Reading the interface of a minibinder for a terminase small subunit

The starting design is an 86-residue minibinder with three helices. It lays its first and third helices against the small terminase subunit from Halostagnicola, mostly along the target's N-terminal helix.

Target sequence: MGSEDTYKTVHGALNRLDELTDPIRLDRDKHEIDAYLFAIESMAKTAMKKDDLREAHRLLDLRDSIDVSDEEGQIVEVPRSDALRLSVTLHSYREKLLDDGDEVSASDVEQSAAIIDRKLEQKSGETEREEQ

Starting binder: HPMTRRERRSIIALLRLFLERARAILKLLVAGAERYSPAERRRKLRKVDRIFDAKIDEVEESEQPDAISEDLIEEVFDLLDDAIAQ

Predicted starting complex, target first:
Amino acid sequence: MGSEDTYKTVHGALNRLDELTDPIRLDRDKHEIDAYLFAIESMAKTAMKKDDLREAHRLLDLRDSIDVSDEEGQIVEVPRSDALRLSVTLHSYREKLLDDGDEVSASDVEQSAAIIDRKLEQKSGETEREEQ
Amino acid sequence: HPMTRRERRSIIALLRLFLERARAILKLLVAGAERYSPAERRRKLRKVDRIFDAKIDEVEESEQPDAISEDLIEEVFDLLDDAIAQ
């Protein structure tokens, strides 16, 4: 199996993960977006410091997926795969903050991650039941 | 023709990304299962981390990551399918 076949196989597996779940809806008014953008930018700067330009580009692409215009409305729909990448990014940022000794900021990031993680926990196709 | 160092690193990076996404999903399924006590939930989350840490080590230490990728991917989907079926 050649390298190109392996790339296709792994990308197919990533797409298969995406197909397991529906898009995630983010409410712009809840201020989660600003916290998410800050974490992504912080990790992109960290990647650039380590000369990991591919990771930096992937994080900036994630940022662009989330940072859409206010004129598009108050709800931002992100593919569930991007929401998962965001969750991983938030947890990585939390770990970086703990390594730096900043437990207060790490706790704040954990709370932001919990919001997205709870949305990811919801069953595919069941956005809201009779709850508020 | 043998895999270049650059190609090997690229495949490892993709497999690592796949494993971290799958880990995140499985941990969310375990964390959301109301049937577990807090202590049981913590034990299961640690088990998920042990499993995925081992798979990441296998990938990062592999000289031929292309050779293990299909089996690794199917093992991971078996774990996810089992958790979803519960």
């Amino acid at each position: 199996m050649g390298s190109e076949d392996t790339y296709k196989t792994v990308h197919g597996a990533l797409n298969r993960l995406d197909e397991l779940t529906d898009p995630i809806r983010l409410d712009r008014d809840k201020h989660e977006i600003d916290a998410y953008l800050f974490a992504i930018e912080s990790m992109a700067k960290t990647a650039m410091k380590k000369d990991d330009l591919r990771e930096a580009h992937r994080l900036l692409d994630l940022r662009d997926s989330i940072d859409v215009s206010d004129e598009e409305g108050q709800i931002v729909e992100v593919p569930r795969s991007d929401a998962l990448r965001l969750s991983v990014t938030l947890h990585s940022y939390r770990e970086k903050l703990l390594d730096d000794g900043d437990e207060v900021s790490a706790s704040d990031v954990e709370q932001s991650a919990a919001i997205i993680d709870r949305k990811l926990e919801q069953k595919s196709g069941e956005t809201e039941r009779e709850e508020q | 023709h043998p895999m270049t160092r650059r190609e090997r690193r690229s495949i490892i990076a993709l497999l690592r990304l796949f494993l971290e996404r799958a880990r995140a999903i499985l941990k969310l399924l375990v964390a959301g299962a109301e049937r577990y006590s807090p202590a049981e939930r913590r034990r299961k989350l640690r088990k998920v981390d042990r499993i995925f840490d081992a798979k990441i080590d296998e990938v990062e230490e592999s000289e031929q990551p292309d050779a293990i990728s299909e089996d690794l991917i199917e093992e991971v989907f078996d774990l996810l399918d089992d958790a979803i079926a519960q």

Target residues are always labelled as such here, and all others belong to the binder. On helix 1, Ile11, Leu14 and Phe18 follow a largely nonpolar stripe formed by target Tyr7, Val10, Ala13, Leu14 and Leu17. Ile73 and Phe77 meet that stripe from helix 3, while Glu74 forms a salt bridge with target Arg16.

All structures and effects on binding are computed rather than measured, so they may be mistaken. Each round makes its swaps in the current lead, the best design so far.

Round 1. What does Leu29Phe/Ile84Arg do, when neither Leu29 on helix 1 nor Ile84 on helix 3 has a lasting contact with the target? Result: The pair is expected to help, and this design becomes the current lead. Arg84 grazes target Leu20, Phe29 finds no steady partner, and Leu28 leaves target Leu120. These contacts do not explain the gain.

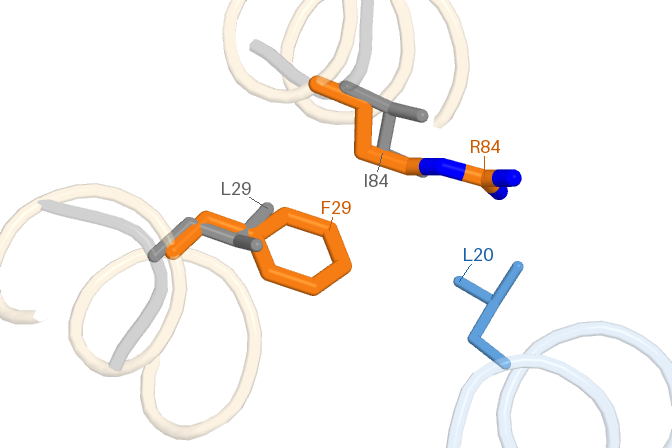
Leu29Phe/Ile84Arg with target Leu20, showing old side chains in gray, new ones in orange and target residues in blue. In every panel, a dashed line is a polar contact in that particular model; the description keeps to bonds found in a majority of the models.

Round 2. On helix 1, Glu20 forms a salt bridge with target Arg58, while Ala31 has no regular partner. How does Glu20Asp/Ala31Arg fare? Result: Little change is expected, and the current lead stays. Asp20 keeps the bridge and Arg31 only brushes target Leu84, so either acid seems able to serve at position 20.

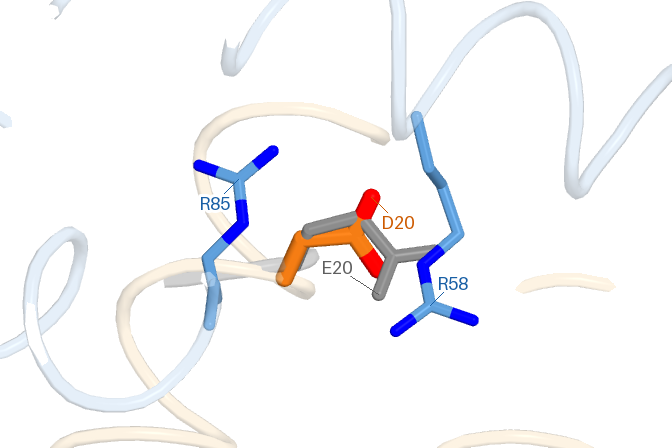
Glu20Asp with target Arg58 and Arg85.

Round 3. Phe18 rests on target Ala13, Leu14 and Leu17, and Glu20 pairs with target Arg58. What follows from Phe18Ile/Glu20Gln? Result: This is expected to hurt badly, and the binder cannot be placed reliably. Isoleucine may cover less of the stripe than the ring does, and glutamine lacks the charge for a salt bridge. Either could be responsible.

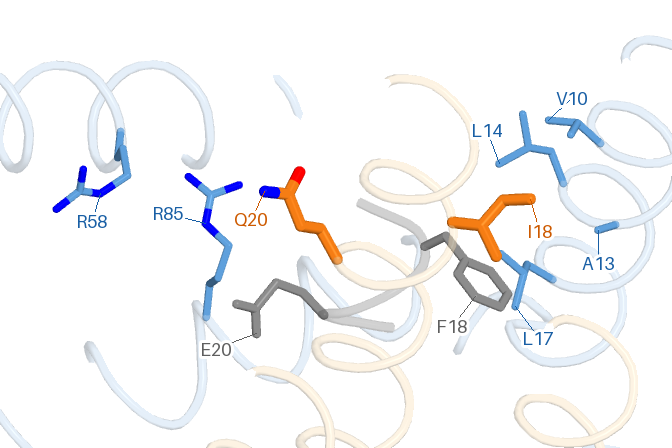
Phe18Ile/Glu20Gln with target Ala13, Leu14, Leu17 and Arg58.

Round 4. In the current lead, Arg21 on helix 1 touches target Ser81 and pairs with target Asp82, while Ala22 sits against target Leu17. What about Arg21Asn/Ala22Leu? Result: The swaps are expected to hurt greatly, leaving no trustworthy pose. Asparagine gives up the positive charge, and leucine may crowd a space that fits alanine.

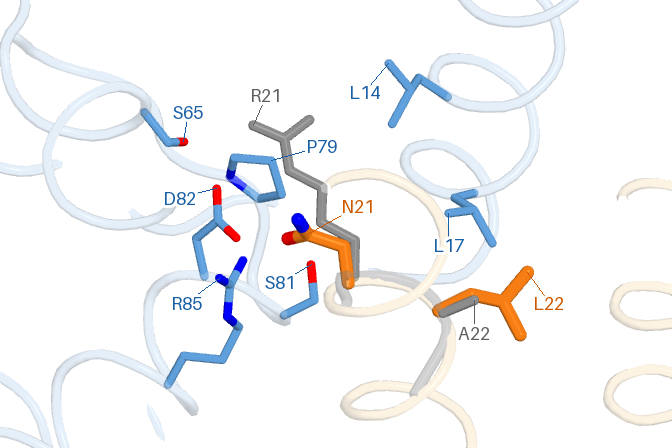
Arg21Asn/Ala22Leu laid onto the earlier pose, with target Leu17, Ser81 and Asp82.

Round 5. Glu7 on helix 1 skims target Ser3 and Tyr7, and Asp66 on helix 3 lies against target Thr6. Does Glu7Gln/Asp66Phe make a difference? Result: It is expected to hurt. Both new residues keep the same partners, so the contacts offer no clear cause.

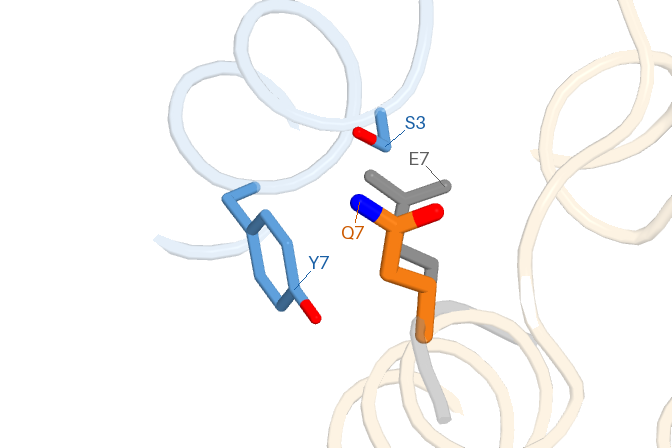
Glu7Gln with target Ser3 and Tyr7.

Round 6. What happens with Ser10Phe/Asp57Ala, given that Ser10 on helix 1 meets target Tyr7 and Asp57 on helix 2 forms a salt bridge with target Arg54? Result: The change is expected to hurt. Phe10 still meets the tyrosine, but Ala57 loses the bridge. Ile11 also slips off target Ser3 and Tyr7, and Arg21 parts from target Asp82. The missing charge and a shift forced by the larger ring are both plausible causes.

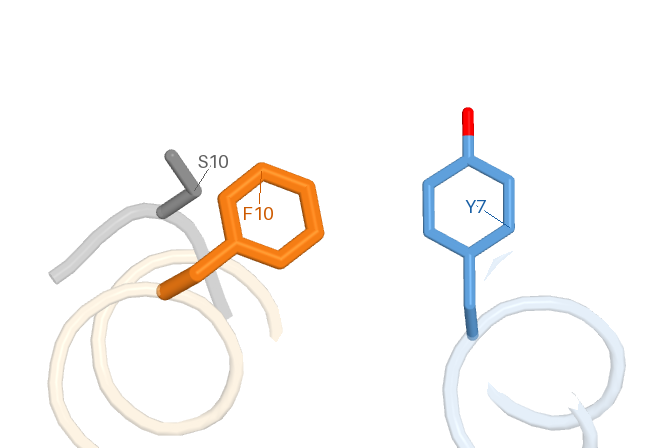
Ser10Phe with target Tyr7.

Round 7. Arg21 pairs with target Asp82 but lies near the like charge of target Arg85, and Asp66 touches target Thr6. Where does Arg21Lys/Asp66Ser leave the design? Result: Predicted binding is about level, so neither swap is kept. Lys21 leans on target Leu14 and bridges target Asp18 and Asp82, though it remains near target Arg85. Ser66 hydrogen-bonds to target Thr6, and Glu70 reaches target Met1. Added contacts need not improve a design.

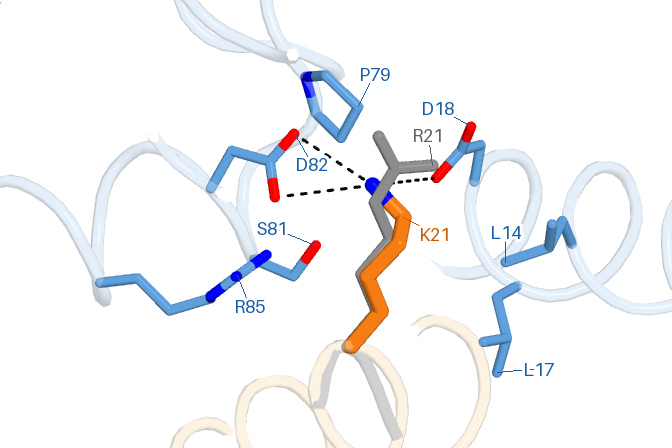
Arg21Lys with target Leu14, Asp18, Asp82 and Arg85.

Round 8. Ile25 on helix 1 lies against target Leu17 and Ser81, a turn beyond Arg21 and its bridge to target Asp82. How does Arg21Lys/Ile25Leu compare? Result: No real difference is expected, and the current lead holds. Lys21 again reaches both target aspartates, while Leu25 moves to target Leu20. The swaps may each matter little, or they may cancel.

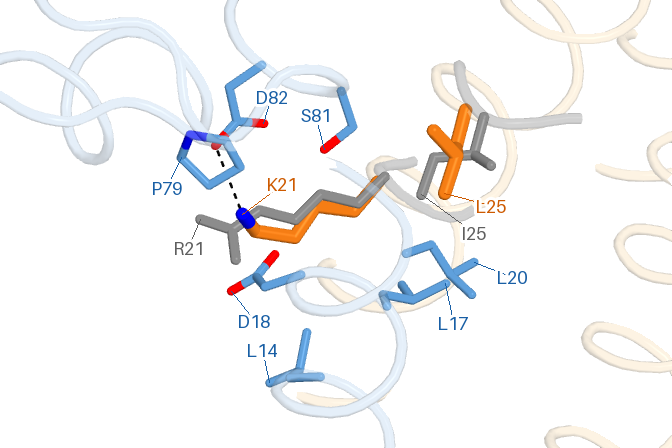
Arg21Lys/Ile25Leu with target Leu17, Asp18, Leu20 and Asp82.

Round 9. Binder Leu14 nestles among target Tyr7, Val10 and His11, and Phe77 covers target Ala13, Arg16 and Leu17. What does Leu14Ala/Phe77His bring? Result: It is expected to hurt severely, with no dependable pose. A shorter side chain on one helix and a more polar ring on the other probably bury the stripe less well, though their effects cannot be separated.

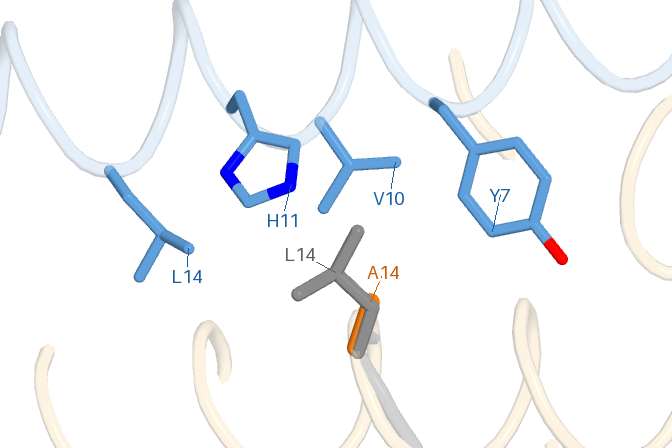
Leu14Ala laid onto the earlier pose, with target Tyr7, Val10, His11 and Leu14.

Round 10. Arg21 pairs with target Asp82, and Ile25 contacts target Leu17 and Ser81. What if Arg21Phe/Ile25Arg moves the charge one turn along? Result: The move is expected to hurt greatly, and the binder's placement becomes uncertain. Phenylalanine cannot pair with an acid, and arginine at position 25 may be poorly placed to take over.

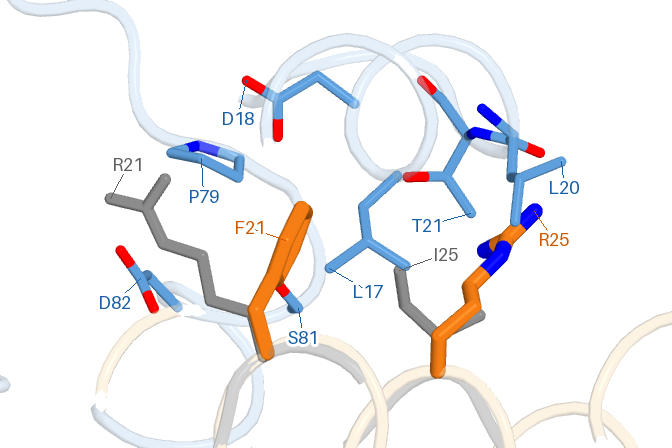
Arg21Phe/Ile25Arg laid onto the earlier pose, with target Leu17, Asp18, Ser81 and Asp82.

Round 11. Binder Leu17 on helix 1 touches target Leu14, while Phe77 lies over target Ala13, Arg16 and Leu17. How does Leu17Ile/Phe77Trp do? Result: The pair is expected to hurt, and no reliable pose emerges. Both positions stay hydrophobic, so shape may be the issue: isoleucine branches closer to the backbone, and tryptophan needs more room.

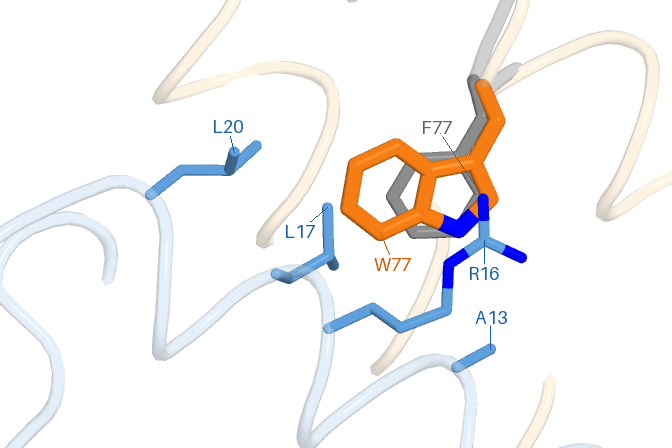
Phe77Trp laid onto the earlier pose, with target Ala13, Arg16, Leu17 and Leu20.

Round 12. What comes of Ile11Ala/Phe77Leu, where Ile11 meets target Ser3, Thr6 and Tyr7, and Phe77 meets target Ala13, Arg16 and Leu17? Result: These swaps are expected to hurt a great deal, leaving the pose in doubt. Each removes nonpolar bulk, which suggests that one or both sites need to be well filled.

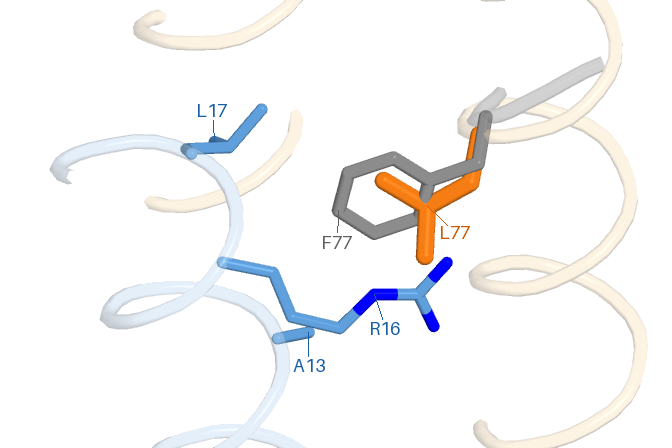
Phe77Leu laid onto the earlier pose, with target Ala13, Arg16 and Leu17.

Round 13. Glu20 and Arg21 form salt bridges with target Arg58 and Asp82, respectively. What is the effect of Glu20Asp/Arg21Lys? Result: It is expected to help, and both swaps enter the current lead. Asp20 keeps its bridge, while Lys21 rests on target Leu14 and pairs with target Asp18 and Asp82. Neither swap brings a gain with its earlier partners, so the two smaller side chains may fit this charged patch best together.

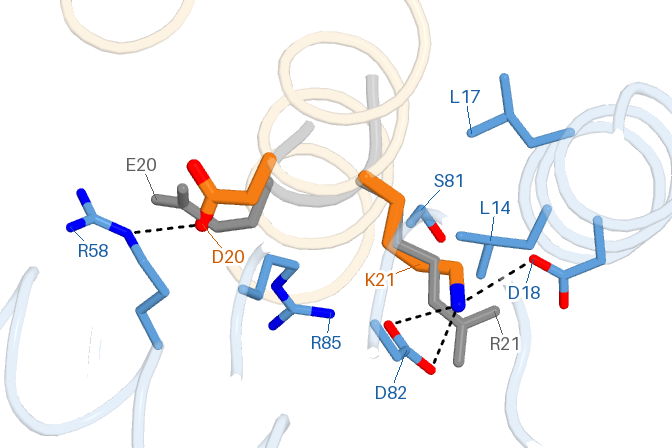
Glu20Asp/Arg21Lys with target Leu14, Asp18, Arg58 and Asp82.

Round 14. Ile25 sits on target Leu17 and Ser81, and Gln86 at the binder's tail has no stable target contact. How does Ile25Asn/Gln86Asn turn out? Result: The swaps are expected to help and are carried forward. Asn25 lightly touches target Leu17, Leu20, Thr21 and Ser81, Asn86 stays free, and Phe29 now settles on target Leu20. Removing the branched isoleucine may let that ring approach, although neither swap is tested alone.

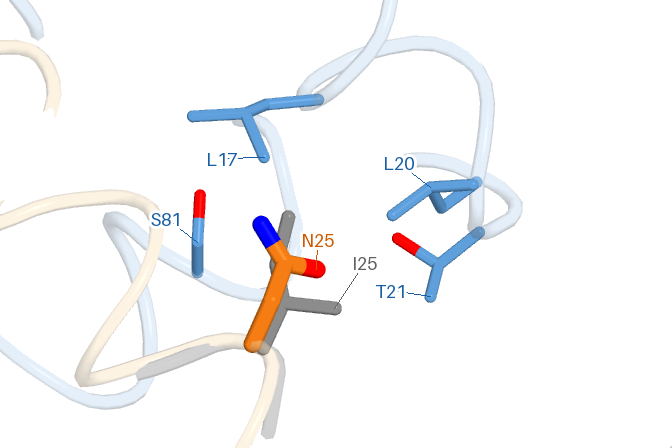
Ile25Asn with target Leu17, Leu20, Thr21 and Ser81.

Round 15. On helix 1, Ala24 fits against target Ser81, Leu84 and Arg85, and Leu28 against target Arg80 and Leu84. What does Ala24Asp/Leu28Ile do? Result: It is expected to hurt badly, even though Asp24 gains a salt bridge to target Arg85 and Leu80 reaches target Leu20. Ile28 loses target Leu84, and partly burying an acid at position 24 may cost more than its bridge returns.

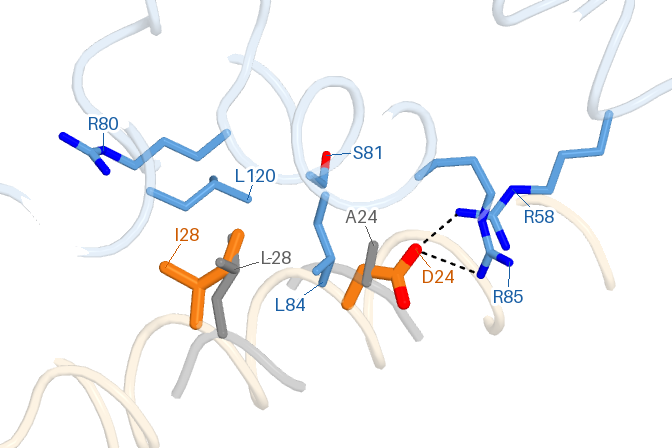
Ala24Asp/Leu28Ile with target Arg80, Ser81, Leu84 and Arg85.

Round 16. Ile56 on helix 2 leans on target Arg54, and Phe77 covers target Ala13, Arg16 and Leu17. What about Ile56Trp/Phe77Gln? Result: This is expected to hurt severely. Trp56 adds contact with target Arg58, but Glu60 loses its salt bridge to target Arg54, and Gln77 merely grazes target Ala13 and Arg16. Losing the nonpolar ring probably contributes.

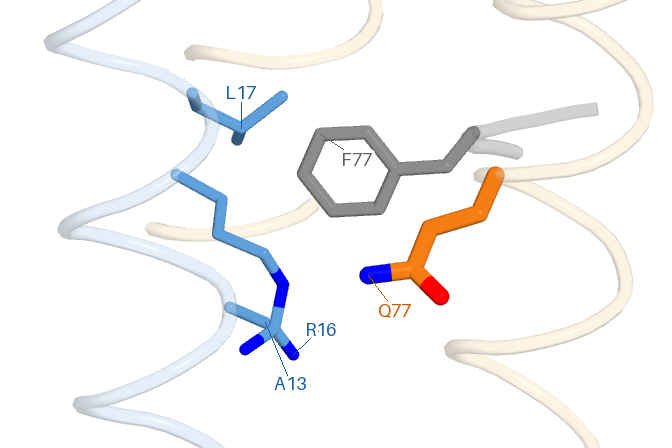
Phe77Gln with target Ala13, Arg16 and Leu17.

Round 17. Leu28 contacts target Arg80 and Leu84, while Gly32, further along helix 1, has no steady partner. Does Leu28Ile/Gly32Asp matter? Result: The pair is expected to hurt. Ile28 keeps both contacts, Asp32 gains none, and distant Glu7 loses a hydrogen bond to target Ser3. Nothing at the swapped sites clearly explains the decline.

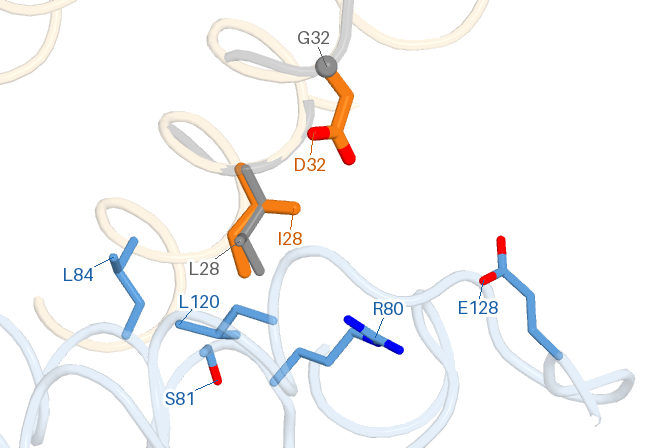
Leu28Ile/Gly32Asp with target Arg80, Leu84 and Glu128.

Round 18. Neither Ala31 nor Gly32 holds on to the target, so what follows from Ala31Arg/Gly32Asp? Result: The change is expected to hurt. Arg31 brushes target Leu84, Asp32 brushes target Lys123, Asn25 settles on target Leu20, and Asp20 nears the like charge of target Asp61. Suspicion falls on Gly32Asp, which also appears in round 17, whereas Ala31Arg is tolerated in round 2.

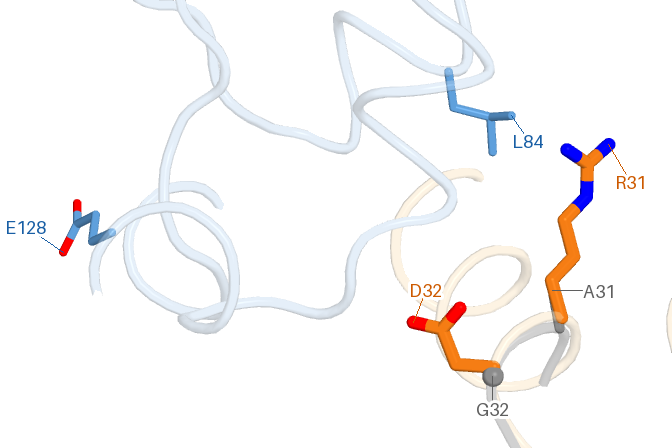
Ala31Arg/Gly32Asp with target Leu84 and Glu128.

Round 19. Phe77 rests on target Ala13, Arg16 and Leu17, and Arg84 just reaches target Leu20. How does Phe77Tyr/Arg84Trp fare? Result: It is expected to hurt greatly. Tyr77 keeps the packing and hydrogen-bonds to the backbone of target Ala13 and Leu17. Trp84 meets target Thr21, while Phe29 loses target Leu20. The hydroxyl may be costly to bury, or the tryptophan may displace Phe29.

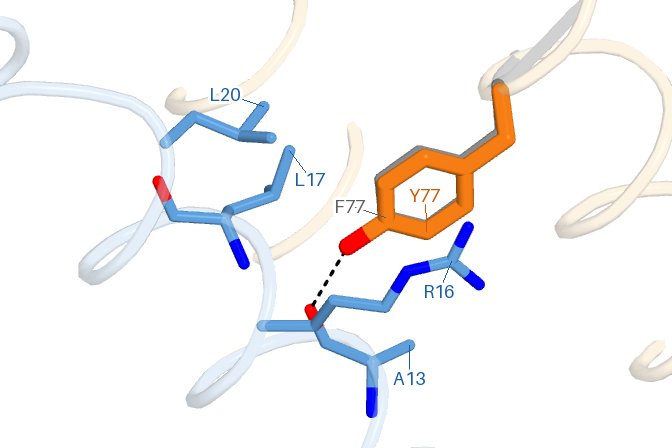
Phe77Tyr with target Ala13, Arg16, Leu17 and Leu20.

The best design is the one from round 14, carrying Glu20Asp/Arg21Lys/Ile25Asn/Leu29Phe/Ile84Arg/Gln86Asn. It is predicted to bind far better than the start, and its interface is modelled with confidence.

Final binder: HPMTRRERRSIIALLRLFLDKARANLKLFVAGAERYSPAERRRKLRKVDRIFDAKIDEVEESEQPDAISEDLIEEVFDLLDDARAN

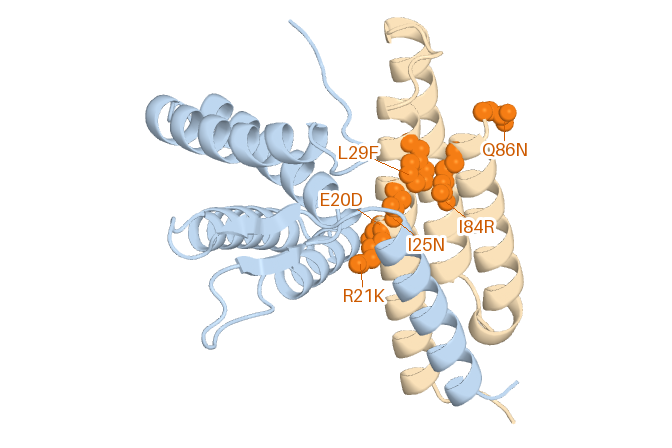
The whole final complex, with the target in pale blue, the binder in pale orange and side chains that differ from the start as orange spheres.

For this target, the predictions favor close hydrophobic cover of the stripe from target Tyr7 to Leu17, supplied by binder Ile11, Leu14, Leu17, Phe18, Ile73 and Phe77. Phenylalanine looks safest at position 77: every replacement fares worse, though each comes with a second swap. Further along helix 1, they favor a small Ala24 and a nonpolar Leu28 against target Leu84, and a polar Asn25 with Phe29 reaching target Leu20 and Thr21.

Around that core, the predictions favor matched charges: Lys21 between target Asp18 and Asp82, Asp20 beside target Arg58, and Asp57 and Glu60 at target Arg54. They argue against shrinking the core side chains, removing the positive charge at position 21, or placing an acid at position 24 or 32. A new salt bridge or hydrogen bond is no assurance of better predicted binding when nearby packing is lost.